The target is a cupin type-2 domain-containing protein from Pseudomonadota.

Target sequence: MRSINISEKLALFSSHWDPHVVSDYNDNDVMVVKFKGEYPFHKHETTDDFFYVLEGEMIMDIEGKPSQVVKAGELFVVPKGVVHRPRAETEVKVLLIEPKGEPNSGDSDREPAPKPRI

Starting minibinder sequence: SRRRRMLKVLKELLEGMKEYVKEKLKDKFNEEELENVVNYIQAVFNGVVYEYYANEENDEKLLKFAEKMWEVVKEGSENIIEKLFEVFKEFQ

Predicted structure:
Amino acid sequence: MRSINISEKLALFSSHWDPHVVSDYNDNDVMVVKFKGEYPFHKHETTDDFFYVLEGEMIMDIEGKPSQVVKAGELFVVPKGVVHRPRAETEVKVLLIEPKGEPNSGDSDREPAPKPRI
Amino acid sequence: SRRRRMLKVLKELLEGMKEYVKEKLKDKFNEEELENVVNYIQAVFNGVVYEYYANEENDEKLLKFAEKMWEVVKEGSENIIEKLFEVFKEFQ
């Protein structure tokens, strides 16, 4: 096993809103994503949303609360059940940690997860 | 496998929608607006696909979602962002 250079991984793609898995951590995907513009307002009933800003600034819109500016080197966790929308006026680079989806319990012919892995 | 083929179809549909916007809707939107629409399509599409892909029971739902996304994109309304959000909400 070796350390993962996040900057090298980020250099491998230019697409936005397209998380790329860089590591597993327990039952989670550790991912990086680039984006500009806005995601739709949404919530997750059973999981929190974890955001760590690597470069640039993210704005987190939170239903019924003031928007939060999350700067490079800062993290933000949206609790389960909270309606929110991440957005960015200029390109932001963010590290995400998310639980893997329903069990990959096929256990036989393994398909890659739909998220690209680098 | 069957799941790999479905994922490939979904990715091809996503890329097709993005190209359609860039090529066919440029008379309705300026460059910044086109970029925003393309990014929003990517965000909505990945958001729904990643939510439901892991469970094969959702395969038909995902294909129906992609179809509805295409209908909105082909229509090309000036309200495309709002209409994409309505599709997103339908499949939450």

All structures here are computed, and every statement about binding is inferred from them rather than measured.

## Mutant 1

Glycine in place of the binder's Ala43 gives a poorer predicted binder, so the starting sequence remains the working design. Alanine, in helix 2, packs against the target's Trp17 and Tyr39, whereas glycine makes only a backbone hydrogen bond to Tyr39. Losing the methyl group probably loosens the fit, and glycine also tends to destabilize helices.

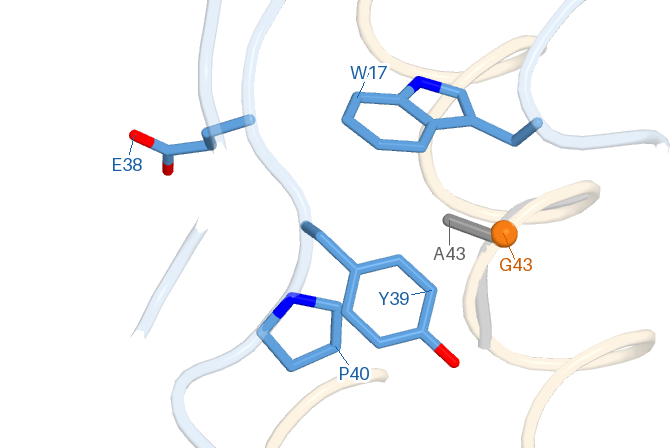
Glycine in place of Ala43 near the target's Trp17, Tyr39 and Pro40, with the old side chain gray, the new residue orange and target residues blue. These views use one predicted model apiece and draw its polar contacts as dashes; the discussion ignores those that don't recur across predictions.

## Mutant 2

Glutamine in place of Phe85, in binder helix 4, is a predicted loss and is dropped. The phenyl ring rests on the target's Pro40 and Phe41, which glutamine only grazes. The polar side chain seems to give up that packing without finding another partner.

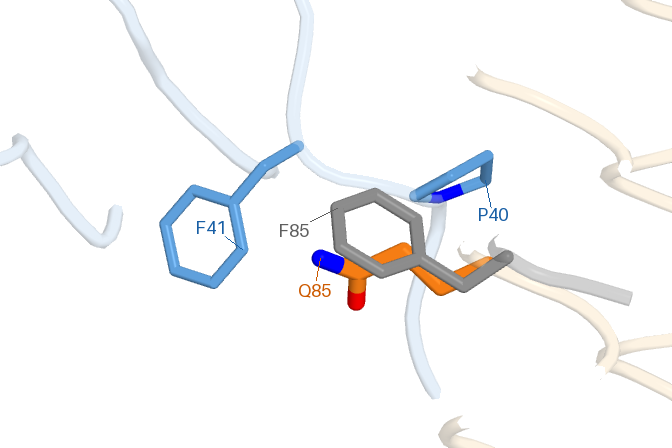
Glutamine in place of Phe85, beside the target's Pro40 and Phe41.

## Mutant 3

With threonine in place of Asn46, in helix 2, the mutant is a poorer predicted binder and is set aside. Asparagine hydrogen-bonds to the target's Asp18 and to the backbone of Trp17. The shorter, branched threonine makes neither bond, and new packing elsewhere apparently does not compensate.

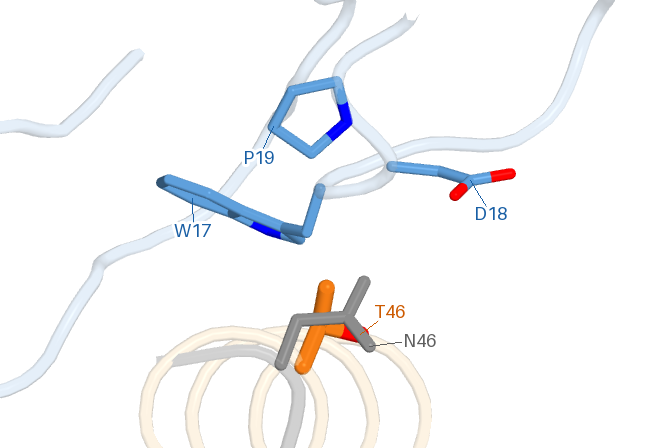
Threonine in place of Asn46, with the target's Trp17, Asp18 and Pro19.

## Mutant 4

Methionine in place of Arg3, in helix 1, leaves predicted binding about level, and arginine stays. Arginine lies against the target's Glu111, which methionine scarcely reaches, suggesting that this contact contributes little.

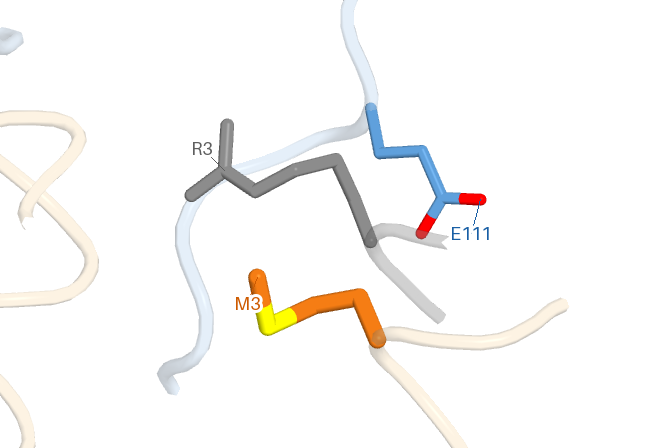
Methionine in place of Arg3, near the target's Glu111.

## Mutant 5

Lysine in place of Tyr50, in helix 2, brings a predicted loss and is not kept. Tyrosine packs against the target's Pro19, Pro114 and Lys115, while lysine holds no lasting contact. Hydrogen bonds from the binder's Asn39 and Asn46 to the target's Lys36 and Asp18 also disappear. A flexible, charged chain is probably a poor substitute for a flat ring against prolines.

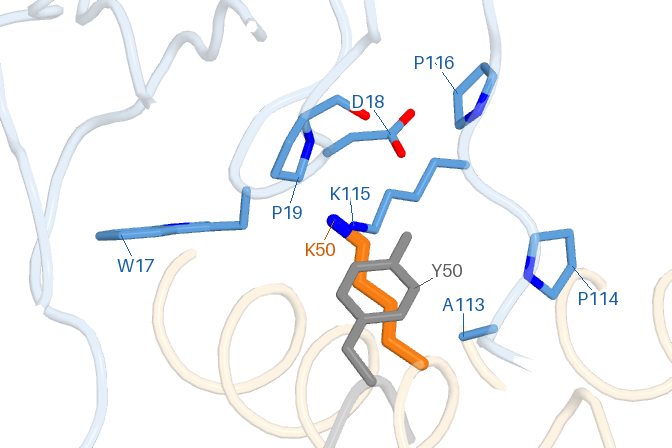
Lysine in place of Tyr50, among target residues including Pro19, Pro114 and Lys115.

## Mutant 6

Leucine in place of Phe85 makes a poorer predicted binder, and phenylalanine stays. Leucine keeps the packing on the target's Pro40 but not on Phe41. The binder also shifts, losing the salt bridge and hydrogen bond from its Glu35 and Asn39 to the target's Lys36. Hydrophobicity alone appears insufficient at this position.

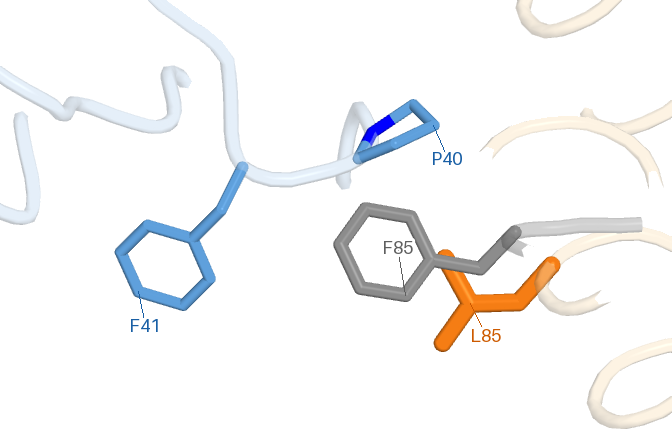
Leucine in place of Phe85, beside the target's Pro40 and Phe41.

## Mutant 7

Tyrosine in place of Phe85 is a predicted gain, and this mutant becomes the working design. The ring still packs on the target's Pro40, though no longer on Phe41. No hydrogen bond to the target appears for the added hydroxyl, so the contacts do not explain the improvement.

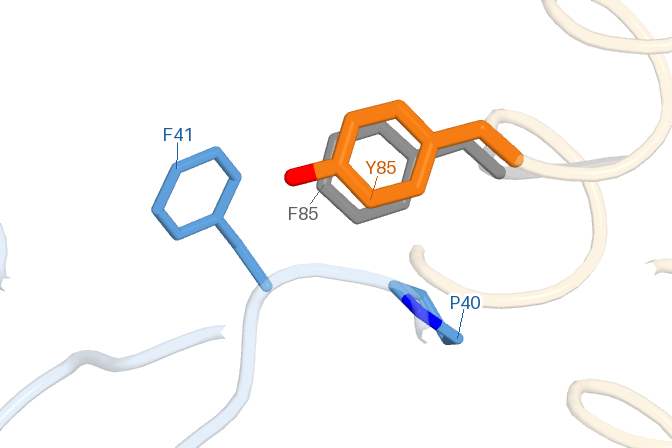
Tyrosine in place of Phe85, next to the target's Pro40 and Phe41.

## Mutant 8

Aspartate in place of Asn55, in a binder loop, makes no clear predicted difference and is not adopted. Asparagine's contact with the target's Asn104 lapses, while the binder's neighboring Ala54 settles against the target's Gly101. The Asn104 contact seems dispensable.

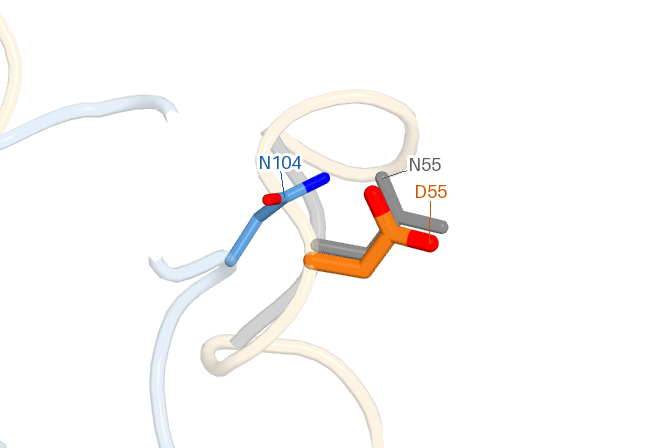
Aspartate in place of Asn55, near the target's Asn104.

## Mutant 9

Isoleucine in place of Tyr50 causes a large predicted loss and is discarded. The binder can no longer be placed on the target with confidence, so its new contacts are unknown. Together with the lysine mutant, this suggests that the target's Pro19, Pro114 and Lys115 call for a broad aromatic ring.

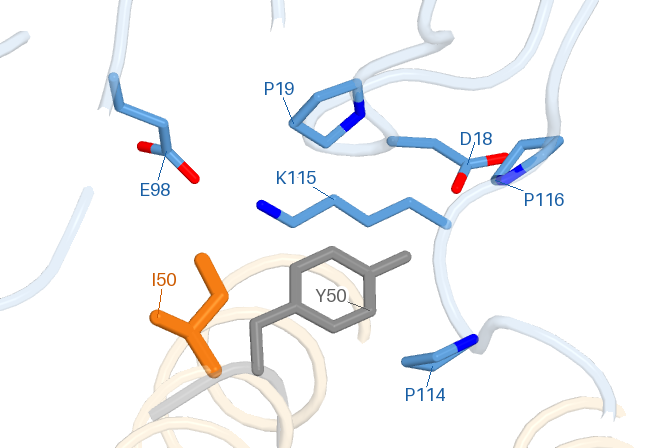
Isoleucine in place of Tyr50, overlaid on the earlier design's pose, near the target's Pro19, Pro114 and Lys115.

## Mutant 10

Tryptophan in place of Tyr85 yields a far poorer predicted binder, and tyrosine stays. Tryptophan keeps the packing on the target's Pro40 and regains Phe41, so the contacts do not account for the drop. The rigid double ring may be too bulky for this position.

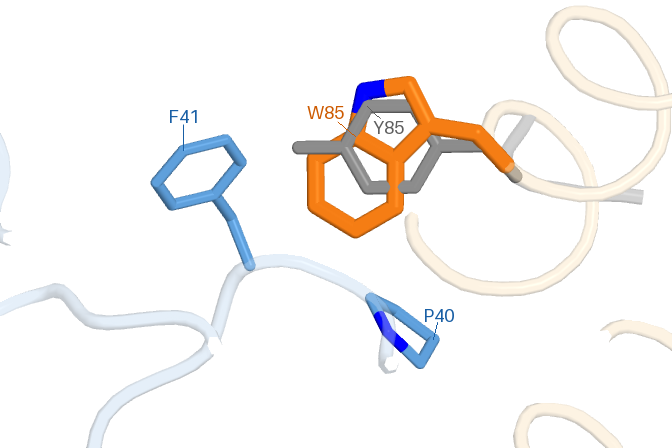
Tryptophan in place of Tyr85, with the target's Pro40 and Phe41.

## Mutant 11

Tryptophan in place of Tyr53, in helix 2, yields a better predicted binder and joins Tyr85 in the working design. Both rings pack on the target's Pro114, but tryptophan adds a hydrogen bond to the backbone of Pro112. Proline offers a carbonyl that suits the indole NH, and this bond plausibly outweighs a new close approach between the binder's Glu56 and the target's like-charged Glu111.

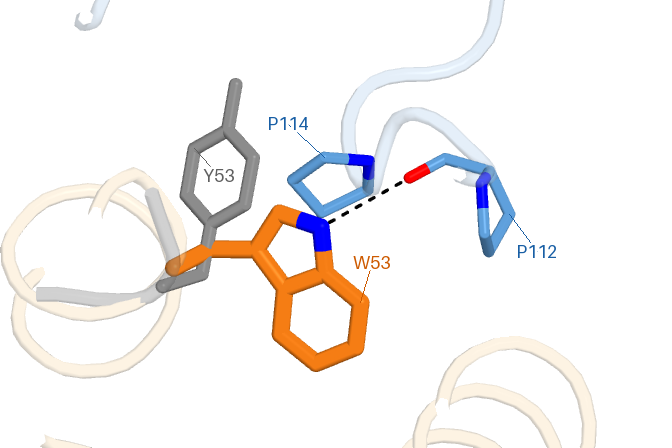
Tryptophan in place of Tyr53, beside the target's Pro112 and Pro114.

## Mutant 12

With tyrosine in place of Phe88, in helix 4, predicted binding is essentially unchanged, and phenylalanine is retained. Either ring packs on the target's Pro40 and His42, and the hydroxyl finds no partner on the target.

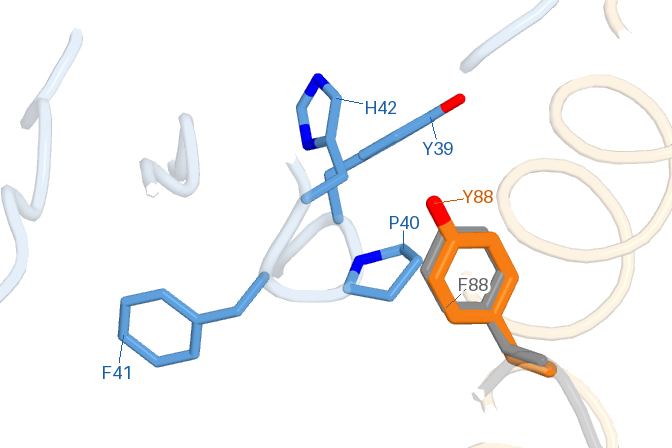
Tyrosine in place of Phe88, near the target's Pro40, Phe41 and His42.

## Mutant 13

Phenylalanine in place of the binder's Tyr40, in helix 2, is a large predicted loss and is not carried forward. Tyrosine packs on the target's Glu38 and Pro40, but phenylalanine keeps only Pro40. The binder's adjacent Asn39 also loses its hydrogen bond to the target's Lys36 backbone. The hydroxyl may help seat the ring beside the polar Glu38, although no hydrogen bond between them is seen.

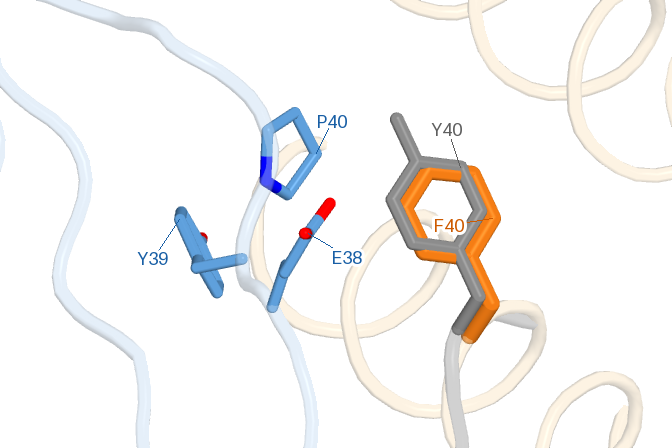
Phenylalanine in place of the binder's Tyr40, with the target's Glu38, Tyr39 and Pro40.

## Mutant 14

A predicted loss follows from isoleucine in place of Trp53, so tryptophan stays. Isoleucine still packs on the target's Pro114, but its side chain cannot hydrogen-bond to Pro112. In the binder's helix 1, Leu7 also leaves that proline and Arg3 loses a salt bridge to the target's Glu111. The result supports a role for the indole's hydrogen bond.

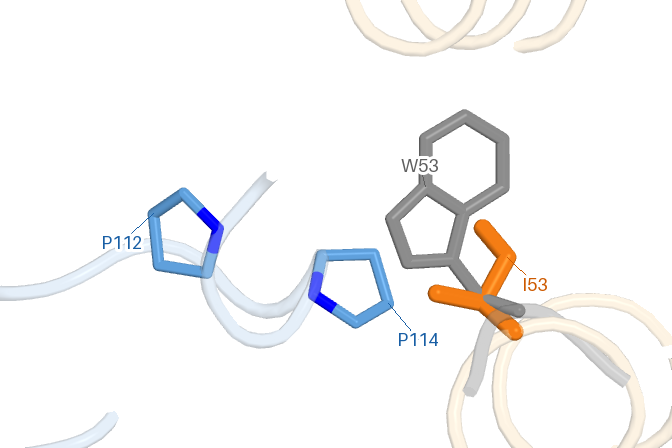
Isoleucine in place of Trp53, beside the target's Pro112 and Pro114.

## Mutant 15

Arginine in place of Tyr85 gives a comparable predicted binder, and the working design is unchanged. Packing on the target's Pro40 gives way to a salt bridge with Glu38. The ion pair seems to make up for the ring, a compensation that glutamine and leucine lack.

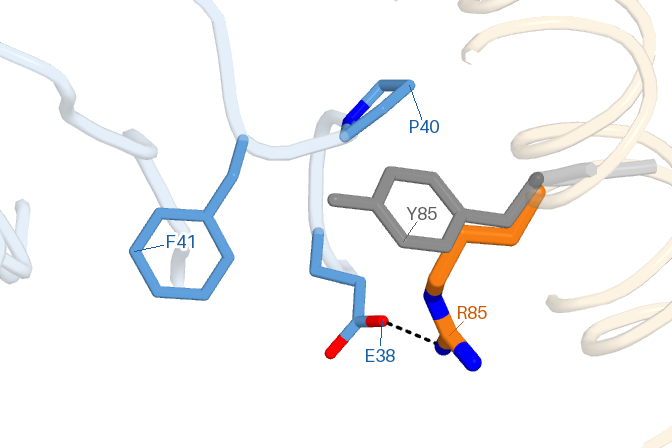
Arginine in place of Tyr85, near the target's Glu38, Pro40 and Phe41.

## Mutant 16

Lysine in place of Ile81, in helix 4, brings a predicted gain and enters the working design. Isoleucine only brushes the target's Glu38, whereas lysine forms a salt bridge with it, and the binder's Asn36 gains a hydrogen bond to the same glutamate. The benefit probably comes from pairing this charge while Tyr85, a turn along the binder helix, remains on the target's Pro40.

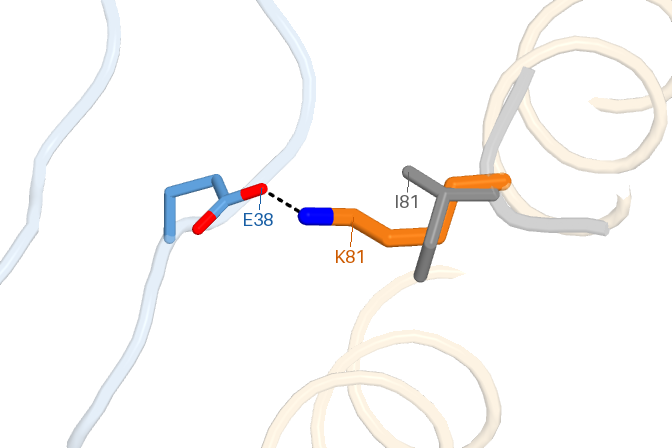
Lysine in place of Ile81, next to the target's Glu38.

## Mutant 17

Isoleucine in place of the binder's Tyr40 makes a much poorer predicted binder and is dropped. Tyrosine's packing on the target's Glu38 and Pro40 vanishes, with no stable contact replacing it. The binder's Glu35 and Asn39 lose their bonds to the target's Lys36, and its Asn36 no longer bonds to Glu38. As with phenylalanine, the disruption spreads, suggesting that tyrosine positions this stretch of helix 2.

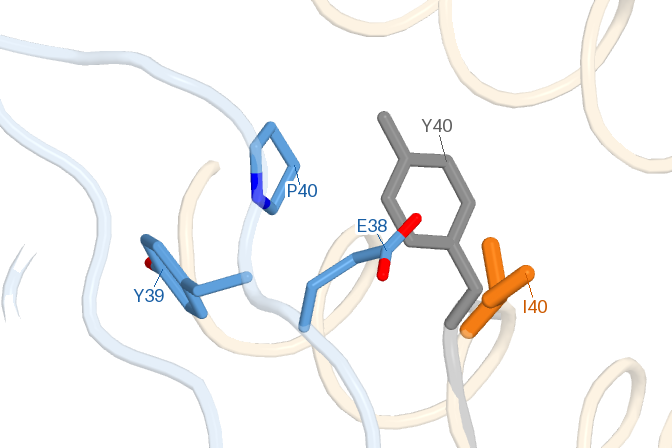
Isoleucine in place of the binder's Tyr40, with the target's Glu38, Tyr39 and Pro40.

## Final design

The best design overall is mutant 16, which carries tryptophan in place of Tyr53, lysine in place of Ile81 and tyrosine in place of Phe85. It is a far better predicted binder than the starting design, and its interface is modelled with confidence.

Final sequence: SRRRRMLKVLKELLEGMKEYVKEKLKDKFNEEELENVVNYIQAVFNGVVYEYWANEENDEKLLKFAEKMWEVVKEGSENIKEKLYEVFKEFQ

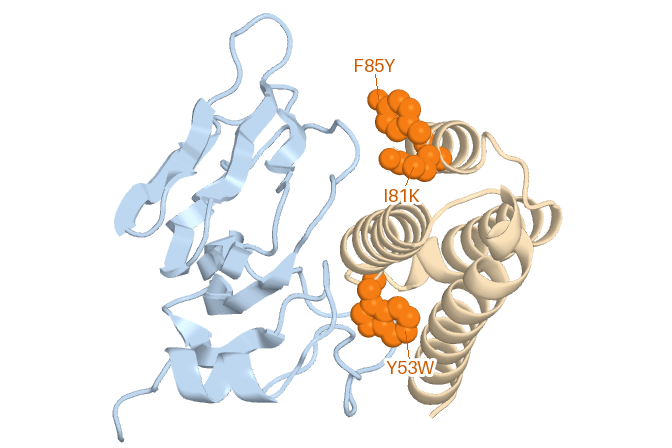
The whole final complex, with the target pale blue, the binder pale orange and the side chains that differ from the start as orange spheres.

## What the predictions favor

The target presents proline-rich loops, and the predictions favor covering them with aromatic rings, chiefly from binder helix 2. The binder's Tyr40, against the target's Glu38 and Pro40, and its Tyr50, against Pro19, Pro114 and Lys115, are especially sensitive to replacement. Binder position 53 does best with tryptophan, which both packs on the target's Pro114 and hydrogen-bonds to Pro112. Around the target's Trp17, the binder's Ala43 supplies compact packing and its Asn46 supplies hydrogen bonds.

In helix 4, the predictions favor lysine at position 81 to pair with the target's Glu38. Position 85 prefers tyrosine, though arginine does about as well when tried without Lys81, and position 88 accepts phenylalanine or tyrosine. Binder positions 3 and 55 tolerate the replacements tried.

The predictions argue against trading the binder's rings at 40, 50 or 53 for aliphatic side chains, removing the Tyr40 hydroxyl, or shortening residues 43 and 46. They also disfavor glutamine, leucine and especially tryptophan at position 85, where touching more of the target does not ensure a better predicted binder.